# Editing a nanobody against a ribonuclease P protein

The target was the ribonuclease P protein component from a Deltaproteobacteria bacterium.

Target sequence: MGESKKKIPMDFPKERRIRLPGEFRRVMRGGTAFQAEDLLILARTNSKGMARLGISIRRKVCGAVCRNRLKRLIREAFRTEAGLRVLPLDVVVVVRRAGTHLGFREIRAALEAFRRNQEGKLCAG

Starting nanobody, numbered sequentially along the chain: QVQLVESGGGSVQAGGSLRLSCAASGYTDSILIMAWFRQAPGKGDERVAVILRTSGITNYADSVKGRFTISQDNAKNTVYLQMNSLKPEDTALYYCASILSDNTTGYVDNWGQGTQVTVSS

The two are predicted to dock like this:
Amino acid sequence: MGESKKKIPMDFPKERRIRLPGEFRRVMRGGTAFQAEDLLILARTNSKGMARLGISIRRKVCGAVCRNRLKRLIREAFRTEAGLRVLPLDVVVVVRRAGTHLGFREIRAALEAFRRNQEGKLCAG
Amino acid sequence: QVQLVESGGGSVQAGGSLRLSCAASGYTDSILIMAWFRQAPGKGDERVAVILRTSGITNYADSVKGRFTISQDNAKNTVYLQMNSLKPEDTALYYCASILSDNTTGYVDNWGQGTQVTVSS
């Protein structure tokens, strides 16, 4: 009883990423924008009943090692933002520039702010 | 600290209904998500339903969609799971879970003890 602390993620394990180019393009062209310092977060409602993640980092932003690091940080921040994970949104995180302070904390804070903004819009109908 | 106490479990015949309750106490203003999980004998844990406390947005496992409804009464700091059209495969220990607003791990912060639901043919 008092020892039963289970490490169970709050998210559903299926389809965490936007897989199809058309679905990605739908968000990139028609999504609602939320601006953060080095990030732009685009989102559009989906029929999947859960949040899915896409990431856009052009080569001009930084080299391959830096881009892979940012992708890992964005994926981890998304995985751990449980409130966002349960929203019916396709979410694309666009890295506009690789700032010196863009780490897990900053990305997570941007996703949290984005979630709160989106909850207000989804409830207001 | 948040404490969770479930109630409402019991035995019911297939096709029947039960309503589970989960009362939260302690620093409940910090709760972001309430959820119901279940564990059937010899099986892993399944997340059945979740509700975002502030917005009321819900999400369900495919296995229960259309049959189960999660709801909340924030004045009582309580969430409910209305279970209709119960099937023998719904037999499990049902337990409540919460994630707090400051959670950075994505894992559940608090668990209840659970309440047994048994559905007979």

Each effect rests on a model's scoring of a predicted interface, so structures and outcomes alike were computed, not measured.

## 1. Asn103→Lys and Tyr107→Asp

We began in the binder's CDR3 with Asn103→Lys and Tyr107→Asp, which came out far behind the starting design, our first baseline, in the prediction. Lys103 kept a backbone hydrogen bond to the target's Arg108. But where tyrosine had covered the target's Lys7, Ile8 and Pro9, aspartate reached only Pro9. The pose shifted, and the binder's Gly106 lost its backbone bond to the target's Met10. A small, charged side chain was probably a poor substitute for that broad ring.

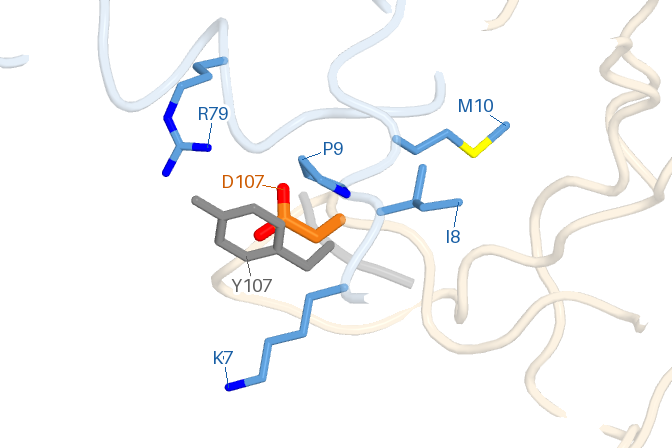
Tyr107→Asp near target residues Lys7 to Met10, with the old side chain gray, the new one orange and the target blue. Each close-up shows one of several predicted models, with close polar atoms joined by dashes; the description keeps to bonds found in a majority of the models.

## 2. Leu32→Phe and Thr105→Leu

Leu32→Phe in CDR1, with Thr105→Leu in CDR3, underperformed the baseline in silico. Locally, both added something: Phe32 kept the target's Arg115 and reached its Gly83, while Leu105 made a backbone hydrogen bond to its Arg79. However, the binder's Ile33 left the target's Met10, and Ser55 lost its hydrogen bond to the target's Glu119. Those losses may have outweighed the gains.

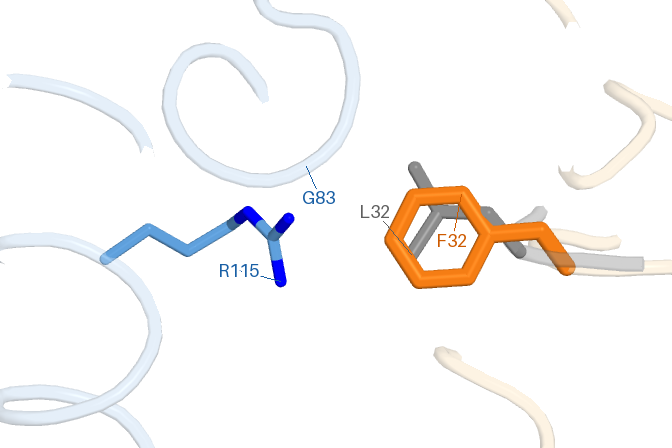
Leu32→Phe beside the target's Gly83 and Arg115.

## 3. Leu52→Trp and Tyr107→Ile

The design with Leu52→Trp and Tyr107→Ile was far inferior by the score. The model could not place it reliably, so we had only the old contacts to consider. Leu52, in CDR2, had rested on the target's Gly83 and Val86, where tryptophan may have been too large. Isoleucine at 107 also removed the ring lying along the target's N-terminal stretch.

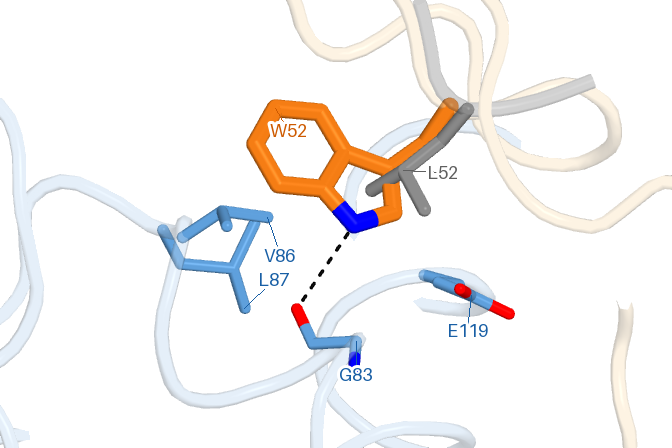
Leu52→Trp with the target's Gly83, Val86, Leu87 and Glu119.

## 4. Ile99→Phe and Gly106→Ile

Next came Ile99→Phe and Gly106→Ile, a CDR3 pair that underperformed badly in silico. No dependable pose emerged. Both original residues had met the target's Met10, Ile99 through its side chain and Gly106 through its backbone. Adding a ring and a branched side chain could have crowded that spot.

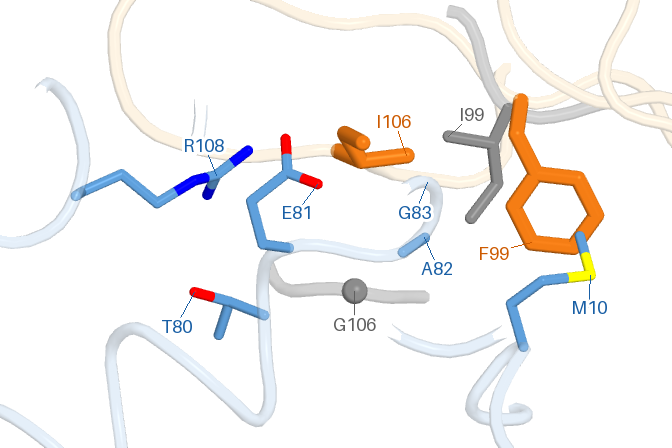
Gly106→Ile and Ile99→Phe, laid onto the earlier design's pose, near the target's Met10, Thr80 and Ala82.

## 5. Ser55→Val and Ile99→Met

With Ser55→Val in CDR2 and Ile99→Met in CDR3, the design came out ahead in the prediction and became the baseline. Valine gave up serine's hydrogen bond to the target's Glu119 but packed against both Glu119 and Leu122, while the binder's neighboring Thr54 took over the bond. Met99 preserved contact with the target's Met10 and Ala82. CDR2 thus seemed to gain nonpolar contact while keeping a polar partner, though either edit could have driven the improvement.

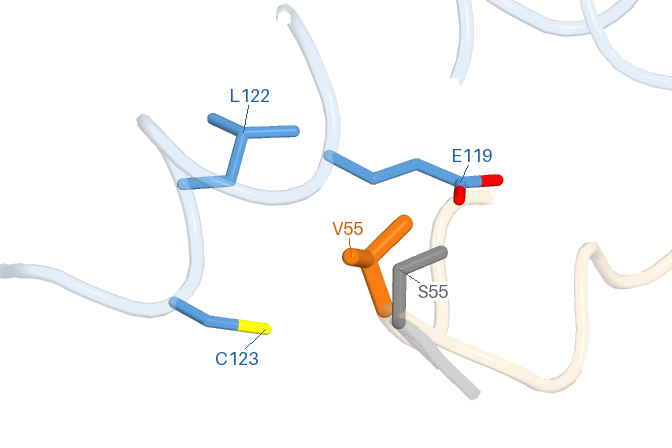
Ser55→Val facing the target's Glu119, Leu122 and Cys123.

## 6. Leu32→Glu and Asn103→Asp

Introducing two acids, Leu32→Glu and Asn103→Asp, left the design far behind the new baseline in the prediction. You might have expected salt bridges, since these positions had touched the target's Arg115 and Arg108. Yet the binder's placement became uncertain, leaving no contacts to explain the result. A nearby arginine was apparently not enough to make acids welcome.

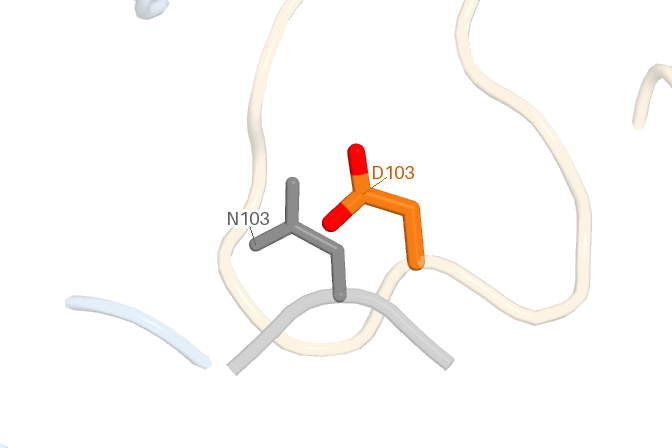
Asn103→Asp, with no target residue close enough to be drawn.

## 7. Leu32→His and Met99→Tyr

By the score, Leu32→His with Met99→Tyr was greatly inferior. His32 stayed against the target's Arg115 and added a hydrogen bond to its Glu119. Tyr99, however, held only the target's Ala82 and lost Met10, and the binder's Ile33, Leu52 and Thr54 also shed packing. Together with design 4, this suggested that aromatic rings fitted poorly at 99.

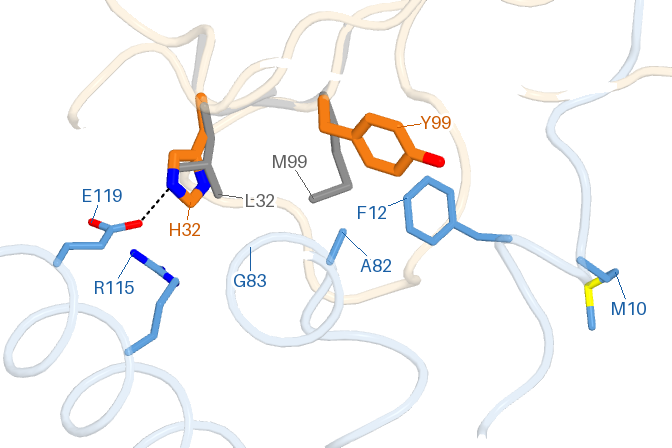
Met99→Tyr and Leu32→His among the target's Met10, Ala82, Arg115 and Glu119.

## 8. Thr54→Gln and Gly106→Gln

Thr54→Gln and Gly106→Gln together underperformed by a wide margin in silico. The model settled on no trustworthy arrangement. Glutamine may have been too long to reproduce Thr54's hydrogen bond to the target's Glu119, or too bulky where glycine had brought the binder's backbone against the target's Met10.

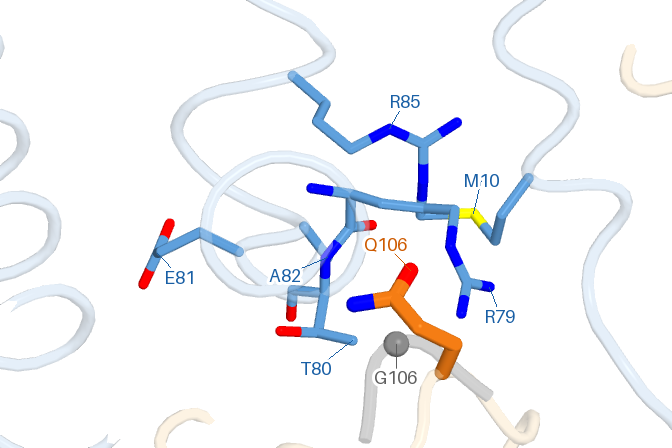
Gly106→Gln near the target's Met10, Arg79, Thr80 and Arg85.

## 9. Thr54→Ser and Thr104→Leu

The design carrying Thr54→Ser and Thr104→Leu outperformed the baseline in silico and replaced it. Serine retained a hydroxyl and the hydrogen bond to the target's Glu119. In CDR3, threonine had only grazed the target, whereas leucine settled against the target's Phe104 and Arg108. An aromatic ring and an arginine's hydrocarbon stem both suit leucine, making this a plausible, though unisolated, source of the gain.

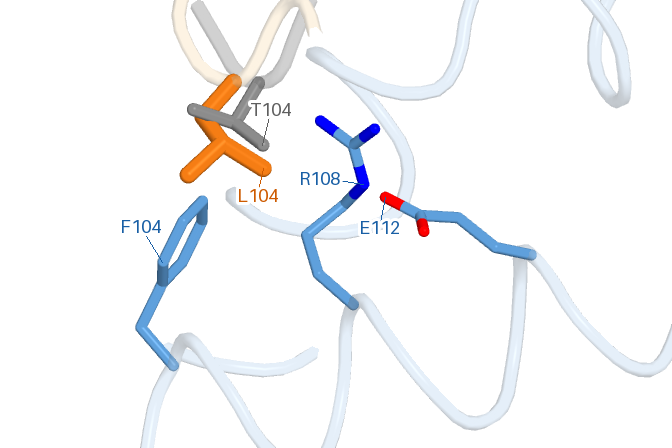
Thr104→Leu beside the target's Phe104, Arg108 and Glu112.

## 10. Ile57→Leu and Val108→Thr

Ile57→Leu in CDR2 and Val108→Thr in CDR3 came out a long way behind in the prediction. The edited sites hardly explained it: Leu57 made firmer contact with the target's Val86 and Leu87, and Thr108 kept valine's backbone bond to the target's Ile8 and its packing on Met10. The trouble may have lain in the binder's framework, where Arg47 lost a hydrogen bond to the target's Met10 backbone and a salt bridge to its Asp11.

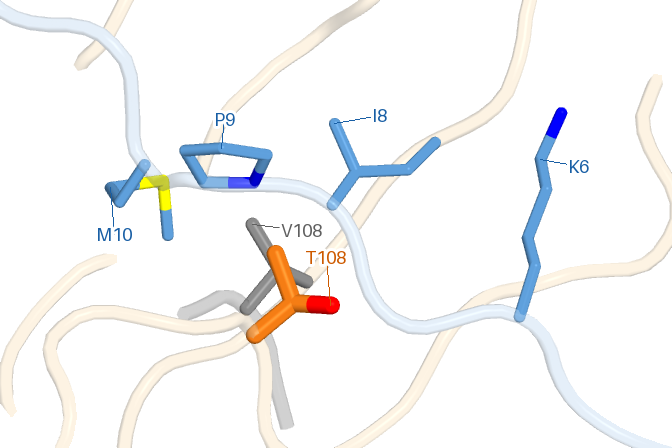
Val108→Thr alongside the target's Ile8, Pro9 and Met10.

## 11. Leu32→Phe and Val50→Gly

Leu32→Phe, now paired with Val50→Gly, proved far inferior by the score. This time the complex could not be modelled with confidence. Design 2 had kept a pose with Phe32, which cast some suspicion on the glycine. It removed a CDR2 side chain that had touched the target's Val86, and may also have loosened the binder's strand.

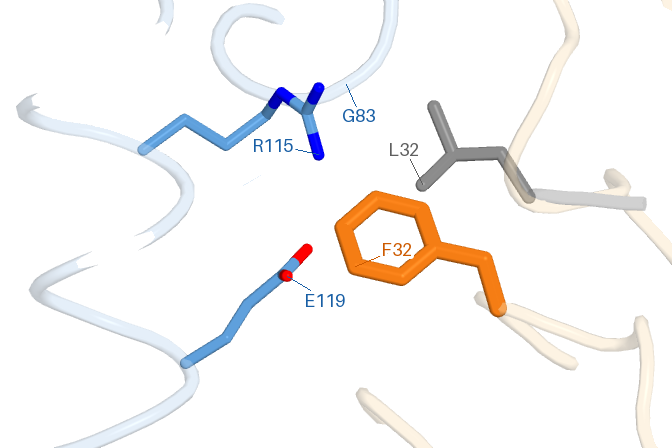
Leu32→Phe near the target's Gly83, Arg115 and Glu119.

## 12. Leu52→Thr and Gly106→Asn

In silico, the combination of Leu52→Thr and Gly106→Asn underperformed heavily. Its pose was unresolved. Threonine offered less nonpolar surface where leucine had met the target's Leu87, and even asparagine may have taken too much room beside the backbone bond to the target's Met10.

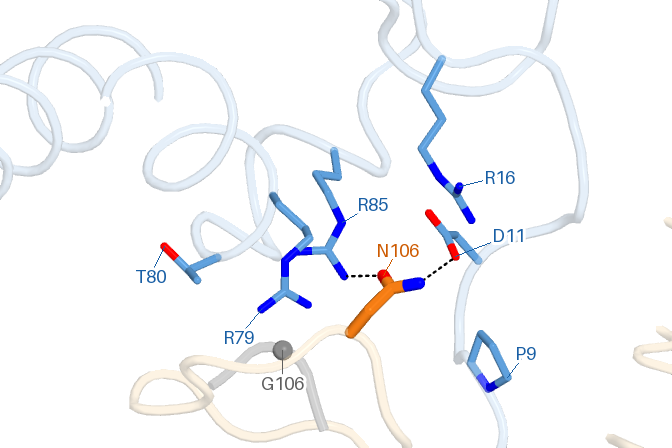
Gly106→Asn near the target's Pro9, Asp11, Arg79 and Thr80.

## 13. Leu32→Thr and Asn103→His

Leu32→Thr with Asn103→His came out far behind in the prediction. Without a reliable pose, the cause stayed open. Threonine may have fallen short of the target's Arg115, or histidine may have disturbed the loop shape behind the backbone bond to the target's Arg108.

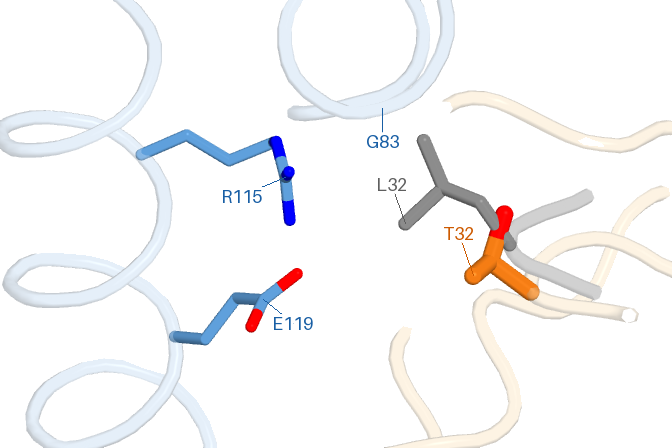
Leu32→Thr with the target's Gly83, Arg115 and Glu119.

## 14. Ile57→Met and Leu100→Asp

Ile57→Met and Leu100→Asp gave a design that was superior by the score, and both were carried forward. Isoleucine had merely brushed the target, while the longer, flexible methionine lay against its Leu87 and Pro88. The binder's Arg47 traded its salt bridge for backbone hydrogen bonds to the target's Pro9 and Asp11. Position 100, in CDR3, made no lasting target contact before or after, so any contribution from it was presumably indirect.

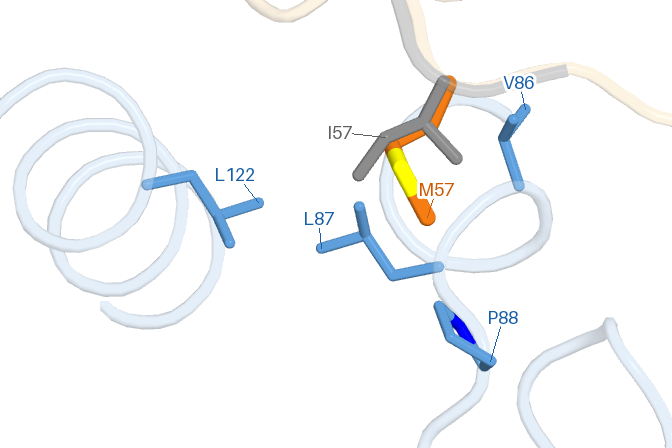
Ile57→Met beside the target's Val86, Leu87, Pro88 and Leu122.

## 15. Gly106→Ile and Tyr107→Ala

Against that baseline, Gly106→Ile with Tyr107→Ala underperformed severely in silico. The model found no convincing docking. One edit added bulk at the backbone bond to the target's Met10, and the other stripped away the ring covering its Lys7, Ile8 and Pro9. Either could have undone CDR3's hold on that stretch.

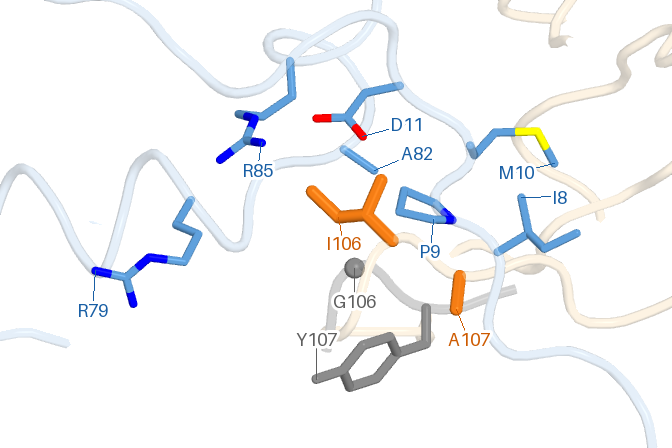
Gly106→Ile and Tyr107→Ala near the target's Ile8, Pro9, Met10 and Asp11.

## 16. Ala35→Val and Leu52→Arg

The pair Ala35→Val and Leu52→Arg was much inferior by the score. Again the pose was in doubt. Ala35, in CDR1, had touched the target's Met10, perhaps with no space to spare. Arginine put a charge where leucine had covered the target's nonpolar Gly83, Val86 and Leu87, a likely mismatch.

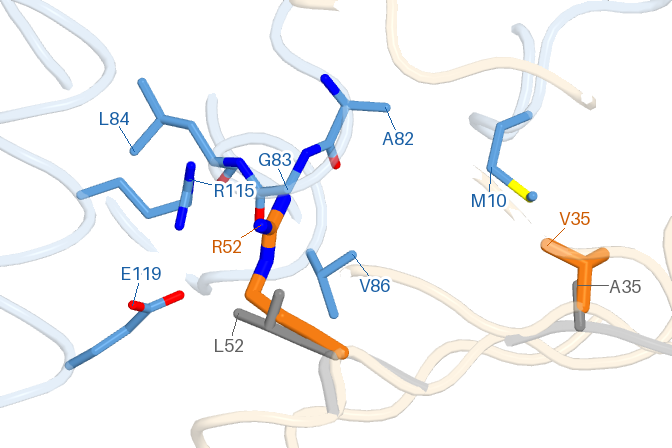
Leu52→Arg and Ala35→Val, laid onto the earlier design's pose, near the target's Met10, Gly83 and Val86.

## 17. Met57→Ile and Leu104→Thr

Met57→Ile and Leu104→Thr restored two starting residues, and the design came out far behind in the prediction. Ile57 touched the target's Val86 instead of Leu87 and Pro88. Thr104 only skimmed the surface where leucine had engaged the target's Phe104, Arg105 and Arg108. This supported the value of the longer nonpolar side chains as a pair, without separating their shares.

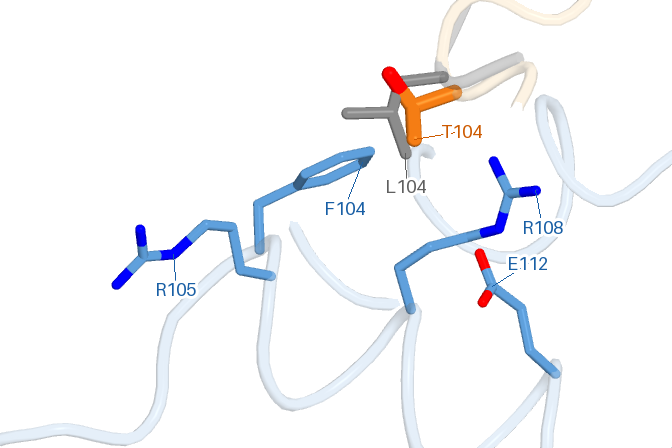
Leu104→Thr facing the target's Phe104, Arg105, Arg108 and Glu112.

## What the predictions favored

The best was design 14, which far outperformed the start in silico and had a confidently predicted interface. It carried Thr54→Ser, Ser55→Val, Ile57→Met, Ile99→Met, Leu100→Asp and Thr104→Leu.

Final sequence: QVQLVESGGGSVQAGGSLRLSCAASGYTDSILIMAWFRQAPGKGDERVAVILRSVGMTNYADSVKGRFTISQDNAKNTVYLQMNSLKPEDTALYYCASMDSDNLTGYVDNWGQGTQVTVSS

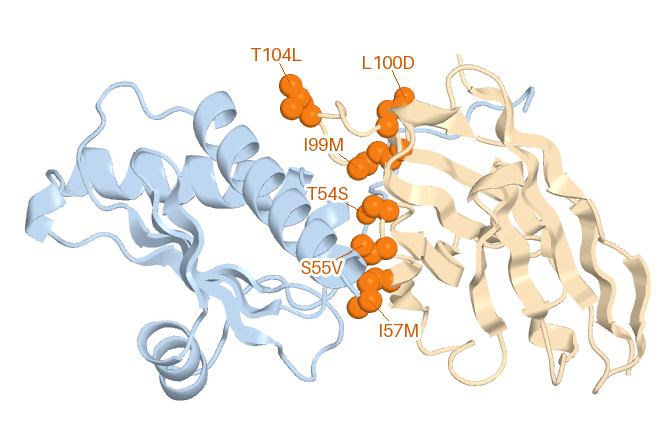
The whole final complex, with the target pale blue, the binder pale orange and side chains that differ from the start as orange spheres.

Along the target's N-terminal stretch, Lys7 to Phe12, the predictions favored backbone pairing surrounded by close packing. The binder's Gly106 and Val108 paired with the target's Met10 and Ile8, Tyr107 supplied a broad ring, and framework Arg47 added hydrogen bonds. Around the target's Met10, they favored a small residue at binder position 35 and a non-aromatic hydrophobe at 99.

On the target's helices and the adjoining loop, they favored aliphatic side chains with enough reach: the binder's Leu52 and Met57 over target residues Gly83 to Pro88, Val55 against Leu122, Leu32 against Arg115, and Leu104 against Phe104 and Arg108. A small hydroxyl at binder position 54 suited the target's Glu119.

Because edits came in pairs, the cautions are inferences. The predictions argued against any side chain at binder position 106, rings at 99, losing the ring at 107, replacing Leu32, Leu52 or Asn103 with the residues tried, and adding acids simply because target arginines were near.